Biochemist: The target is the TnpV protein from Bacillota, possibly just one domain of it: MERVIIGKKEYYEENGVYTPVVKETSFEELGGTYLMEGDYLLPNMELETTEAKPIGKYGSLRLMYLMKNNKVLYNSLSIQGKLQQHLVEINERANERLEKTIKQMMETYEVTENLKENNQMEWVRQVNNIKAMCEEVIYEEMIYA

The starting design is a 63-residue minibinder: SSLSLESFSRYMKALMPEISDEEVEKVYEILKKYKGFKNASPPQIVKLGLLILESIKNTEKNQ

Co-folded model of the target and the binder:
Amino acid sequence: MERVIIGKKEYYEENGVYTPVVKETSFEELGGTYLMEGDYLLPNMELETTEAKPIGKYGSLRLMYLMKNNKVLYNSLSIQGKLQQHLVEINERANERLEKTIKQMMETYEVTENLKENNQMEWVRQVNNIKAMCEEVIYEEMIYA
Amino acid sequence: SSLSLESFSRYMKALMPEISDEEVEKVYEILKKYKGFKNASPPQIVKLGLLILESIKNTEKNQ
Repeated sequence: MERVIIGKKEYYEENGVYTPVVKETSFEELGGTYLMEGDYLLPNMELETTEAKPIGKYGSLRLMYLMKNNKVLYNSLSIQGKLQQHLVEINERANERLEKTIKQMMETYEVTENLKENNQMEWVRQVNNIKAMCEEVIYEEMIYA
Repeated sequence: SSLSLESFSRYMKALMPEISDEEVEKVYEILKKYKGFKNASPPQIVKLGLLILESIKNTEKNQ
């Protein structure tokens, strides 16, 4: 095991694997190592498989919100390995709440199959208005909270 | 199904508003070579992207 300096940091090198002498990040503290690829040391890791549930539309919006507006929570969830789970849960709960709320609003505003049969253009207009109103609440209470 | 450069750029700029398009593209080209990239979730890709960016900057400063 040799000690080498690459860039600003010193590493133990063994069989092409570089381990920092001083661990400075959570990746490194958890045992992260590096491989030399061309001119750079790059993280020695693989990305997880597709078996994880997709984060969906609302998961993606939540991710963007956290990255931009709540970096403390973003970093906390990421370090704990709970970020993927959080985003999936937000997406699932948002879709469930949206579906339920749209159904309730259609009943309240009497947006029915009879209206669809008798005035399809008005039915479409009212459904679109209801979806927009319900989604605005989802954004405020679940995504941008 | 893999995260596009455009989407990756938006996430990276949300976290690091001062990151350049050149840095984003460089990191993304490296990311594409990692096993699992095509099927990984956006938060995992961005996490690795941040690690790559830091590693590049650490290497470049003293070479």

Where does it sit?

Structural biologist: The structures and binding changes here all come from computation, not measurement. The binder's first helix and the start of its third face a helical patch of the target that includes Leu63, Met67, Tyr74 and Leu83. Its second helix, the following loop and the rest of the third helix meet an extended target segment from Tyr40 to Leu47. Each design is compared with the parent sequence, the best so far, and its mutations carry forward only if it improves on that parent.

Biochemist: What do Y34W and F37V do in the loop?

Structural biologist: Predicted affinity falls. Trp34 trades tyrosine's hydrogen bond to the backbone of target Pro43 for one to Met45, and Val37 still touches target Leu47. Binder Lys35, however, loses its backbone hydrogen bond with Leu47, so one or both mutations may distort the loop.

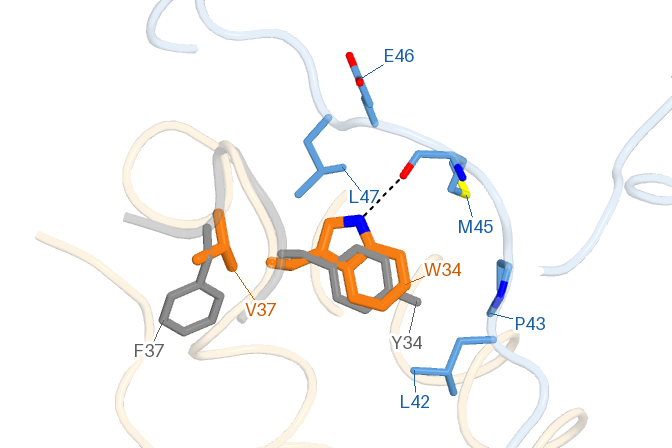
Y34W and F37V are shown with old side chains in gray, new ones in orange, and target residues including Pro43, Met45 and Leu47 in blue. Here and below, any dashes link polar atoms that lie close in one sampled model; some don't hold up in repeat predictions, and the text doesn't count them.

Biochemist: And P43A, early in the binder's third helix?

Structural biologist: That gives a predicted loss. Proline rests against target Leu83 and Leu87, whereas alanine reaches only Leu83, probably leaving this hydrophobic patch underfilled.

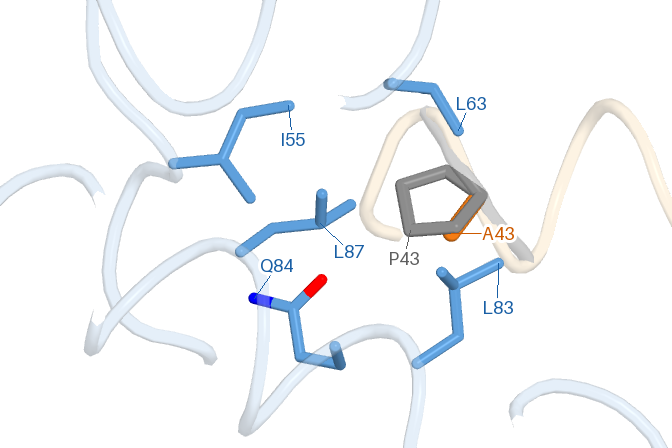
P43A is shown with target Leu83, Gln84 and Leu87.

Biochemist: What about P43S together with V46I?

Structural biologist: Predicted affinity falls sharply. Polar Ser43 gives up both leucines and only grazes target Gln84, while Ile46 lacks valine's contact with target Met67. The first helix also loses contacts, suggesting a wider disturbance that cannot be assigned to either mutation alone.

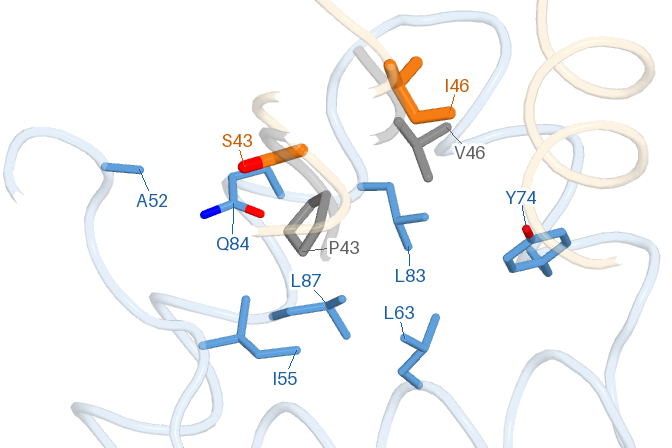
P43S and V46I appear with target Tyr74, Leu83, Gln84 and Leu87.

Biochemist: How does T59F fare, toward the other end of that helix?

Structural biologist: Predicted affinity rises, and this becomes the parent sequence. Threonine touches target Ile6, while phenylalanine lies against Asp39 and Tyr40. The broad ring plausibly buries enough surface to outweigh a lost backbone hydrogen bond between binder Asn58 and target Lys8.

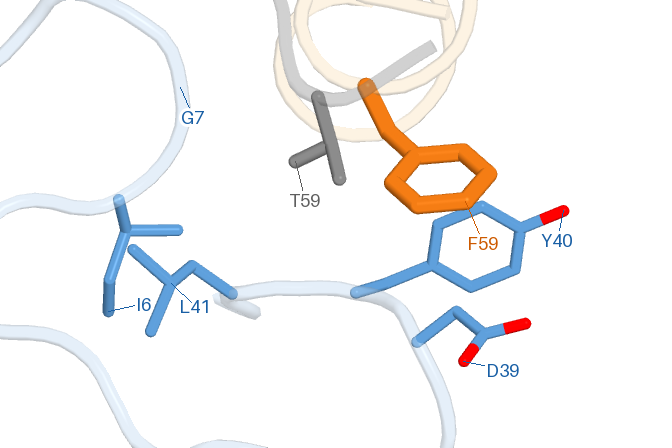
T59F is shown with target Ile6, Asp39 and Tyr40.

Biochemist: What does P43A do on this new parent?

Structural biologist: Again there is a predicted loss. Alanine keeps target Leu83 and loses Leu87, so the preference for proline holds with Phe59 present.

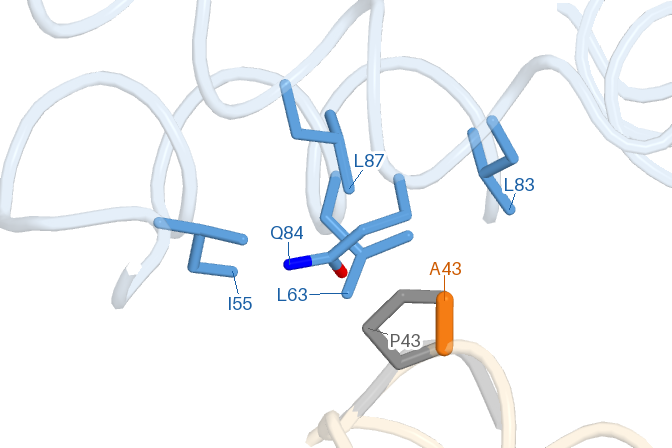
P43A appears with target Leu63, Leu83 and Leu87.

Biochemist: And I30W in the second helix, with L51M in the third?

Structural biologist: Predicted affinity is essentially unchanged, so the parent stays. On the target, Trp30 keeps Leu42 and swaps Tyr40 for Glu37, while Met51 keeps Phe27 and swaps Pro43 for Met45. Both side chains remain hydrophobic, and the exchanges may simply balance.

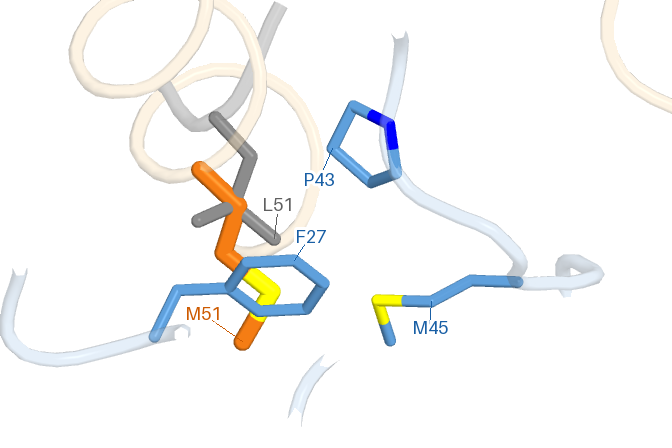
L51M is shown with target Phe27, Pro43 and Met45.

Biochemist: What happens with two arginines, Y11R and L51R?

Structural biologist: The predicted loss is large. In the first helix, Tyr11 covers target Leu63, Met64 and Met67, but Arg11 finds no lasting partner, and binder Leu15 loses its contacts too. Arg51 retains target Phe27 but not Pro43. Charged groups probably suit these nonpolar surfaces poorly, though their separate costs are unknown.

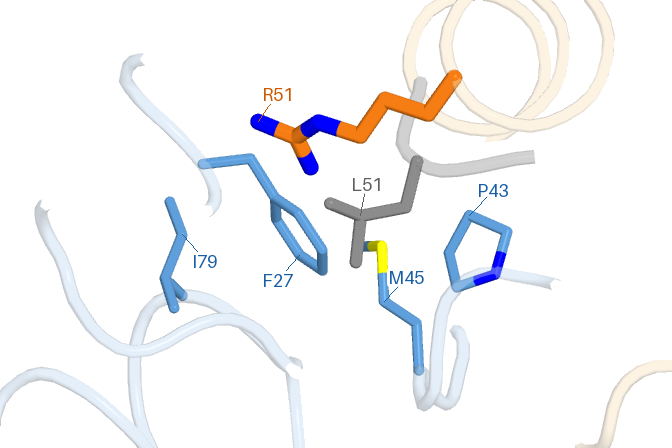
L51R appears with target Phe27, Pro43, Met45 and Ile79.

Biochemist: How about A14Q with K47Q?

Structural biologist: Predicted affinity falls. Ala14 in the first helix touches target Met67 and Lys68, whereas Gln14 touches Met64 and Met67. Binder residue 47 only brushes target Ser78 either way. These contacts don't clearly explain the result.

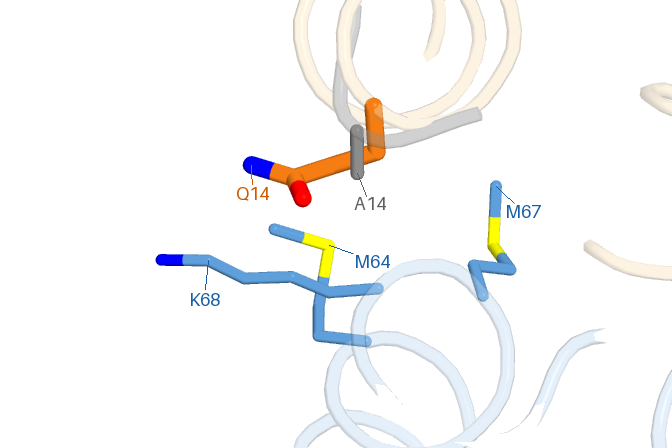
A14Q is shown with target Met64, Met67 and Lys68.

Biochemist: What about N39D in the loop and S55A in the third helix?

Structural biologist: They bring a predicted gain, and both join the parent sequence. Asn39 hardly reaches the target, while Asp39 rests on its Thr49. Ala55 gives up serine's hydrogen bond to the backbone of target Leu41 and sits against target Pro43. Binder Phe59 also exchanges target Asp39 for Ile6 and Leu41. Closer nonpolar packing may help, but neither mutation can take sole credit.

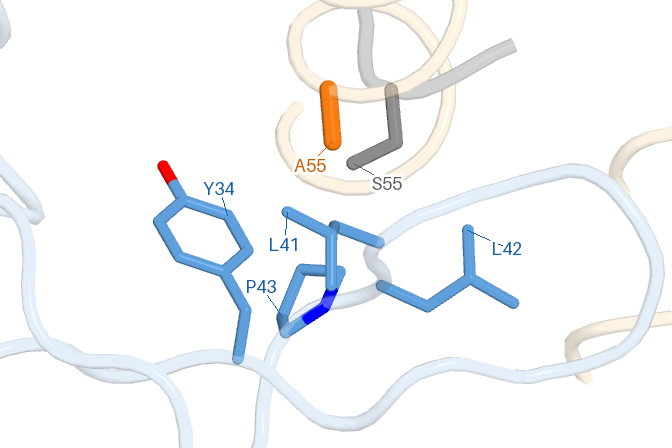
S55A appears with target Tyr34, Leu41, Leu42 and Pro43.

Biochemist: And Y11L combined with P42I?

Structural biologist: Predicted affinity falls steeply. Leu11 loses tyrosine's hold on the target helix, and Ile42 loses proline's contact with target Ile55. Binder Ala14 and Leu15 shed contacts as well, as though the first helix pulls away.

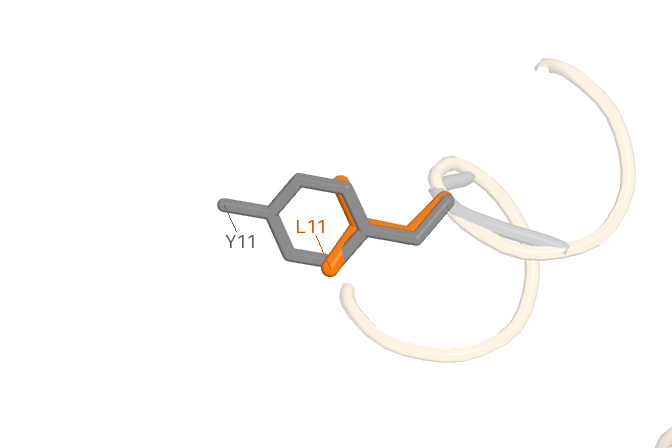
Y11L is shown with the old binder laid onto the new pose and no target residue near enough to draw.

Biochemist: What does P42I do alone?

Structural biologist: It gives a predicted loss, smaller than the pair's, which suggests Y11L adds its own cost. Ile42 keeps target Ile55 and adds Leu63, but binder Pro43 loses target Leu87. Proline often suits the start of a helix, and here it may position its neighbour.

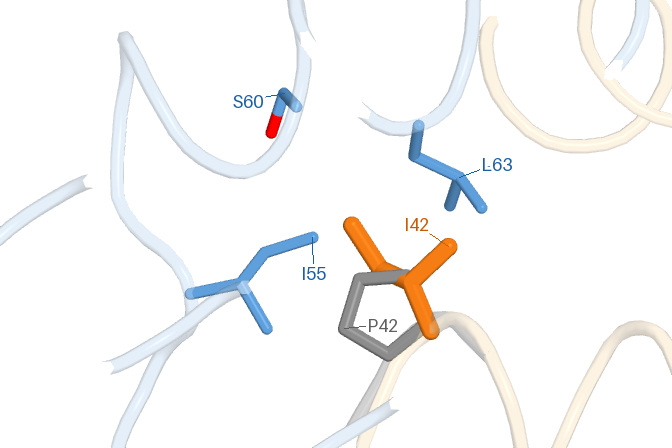
P42I appears with target Ile55, Ser60 and Leu63.

Biochemist: What if F59T restores the threonine?

Structural biologist: Predicted affinity falls. Thr59 keeps target Tyr40 and forms a hydrogen bond to the Leu41 backbone, but loses the ring's packing against Ile6 and Leu41. The new bond apparently cannot replace that nonpolar coverage.

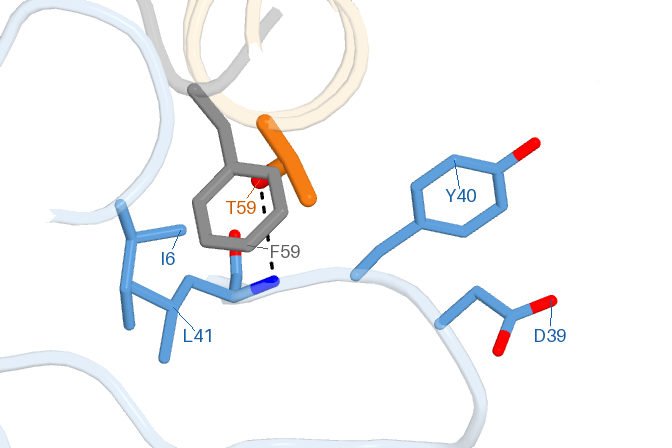
F59T is shown with target Ile6, Tyr40 and Leu41.

Biochemist: How do L48Y and E54D fare in the third helix?

Structural biologist: The result is a predicted loss. Tyr48 keeps target Met45 and Leu47 and gains a hydrogen bond to the Glu48 backbone, but binder Ile52 loses target Pro43. The shorter Asp54 also lacks glutamate's contact with target Thr25, so either mutation could be responsible.

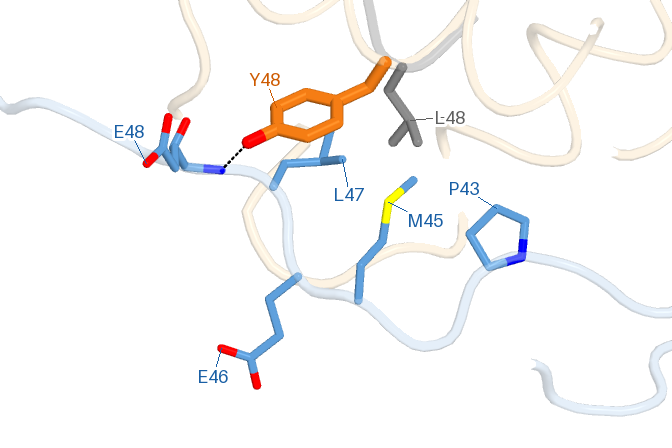
L48Y appears with target Met45, Leu47 and Glu48.

Biochemist: And P42L with K61E?

Structural biologist: Predicted affinity falls a long way. Like isoleucine, Leu42 adds target Leu63 while binder Pro43 loses Leu87. The hydrogen bond from binder Ser41 to target Gln84 also disappears, and Glu61 lacks lysine's faint contact with target Lys8. This fits a positioning role for Pro42, although K61E may contribute.

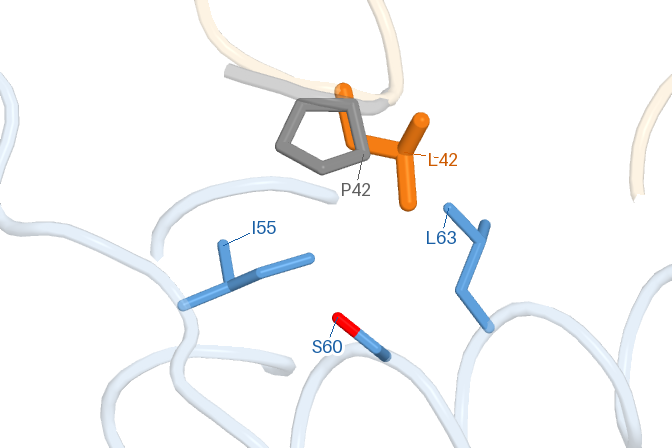
P42L is shown with target Ile55, Ser60 and Leu63.

Biochemist: What about R10E and L15Y in the first helix?

Structural biologist: Predicted affinity rises, making this the parent sequence. Tyr15 keeps leucine's contacts with target Met67 and Tyr74, reaches Lys71 and forms a hydrogen bond to Asn75. A ring with a polar tip plausibly suits that mixed surface. Residue 10 only skims target Met64 either way, but its charge reversal could still matter.

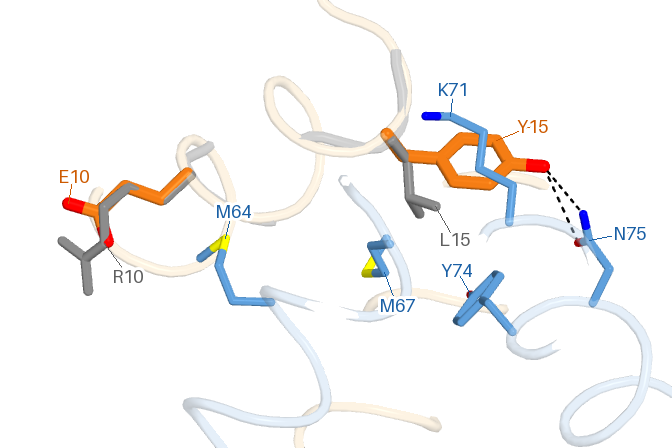
L15Y and R10E appear with target Met64, Met67, Lys71, Tyr74 and Asn75.

Biochemist: How does L48Y do when paired with E10L?

Structural biologist: That design shows a predicted loss. Residue 10 remains peripheral. Tyr48 again bonds to the backbone of target Glu48, while binder positions 48 and 52 both lose target Pro43. Two similar results suggest the larger ring disturbs local packing, though neither isolates it.

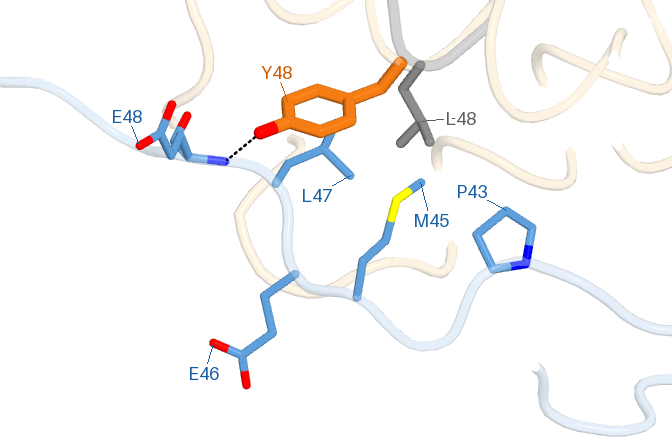
L48Y is shown with target Pro43, Met45, Leu47 and Glu48.

Biochemist: And Y11L with P42I, now that Tyr15 is present?

Structural biologist: The predicted loss is again large. Leu11 loses tyrosine's packing and its hydrogen bond to the backbone of target Ser60, while Ile42 only grazes target Ile55 and Leu63. Tyr15 evidently cannot compensate.

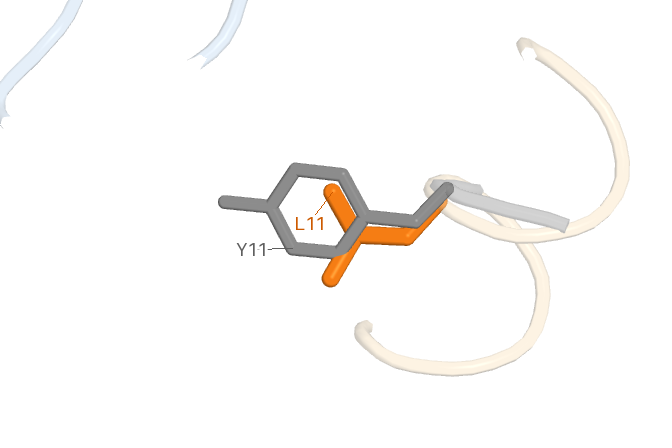
Y11L appears with the old binder overlaid on the new pose, without any target residue close enough to include.

Biochemist: Which design is best overall?

Structural biologist: The one carrying R10E, L15Y, N39D, S55A and T59F: SSLSLESFSEYMKAYMPEISDEEVEKVYEILKKYKGFKDASPPQIVKLGLLILEAIKNFEKNQ

It shows a large predicted gain over the start, and its interface is modelled with confidence.

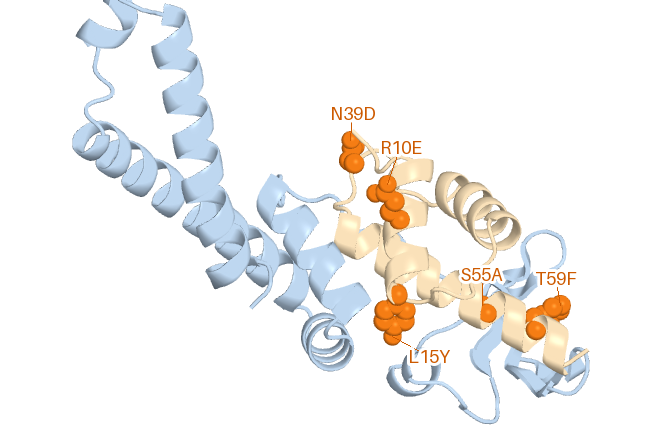
The whole final complex is shown with the target in pale blue, the binder in pale orange and the mutated side chains as orange spheres.

Biochemist: So what does this target want from a binder?

Structural biologist: On the target's helical patch, the predictions favor tyrosines at binder positions 11 and 15, which combine packing with hydrogen bonds, and prolines at 42 and 43 against target Ile55, Leu83 and Leu87. Along the extended segment, they favor a loop that keeps Tyr34, Phe37 and its backbone bond to target Leu47. They also favor a nonpolar face on the third helix: leucine at 48, a hydrophobic residue at 51, a small Ala55 (seen only alongside Asp39) and an aromatic ring at 59.

They argue against replacing Tyr11 or either proline, and against putting charge on the hydrophobic contacts, though much of that evidence comes from paired mutations. A new hydrogen bond appears most useful here when the surrounding packing survives.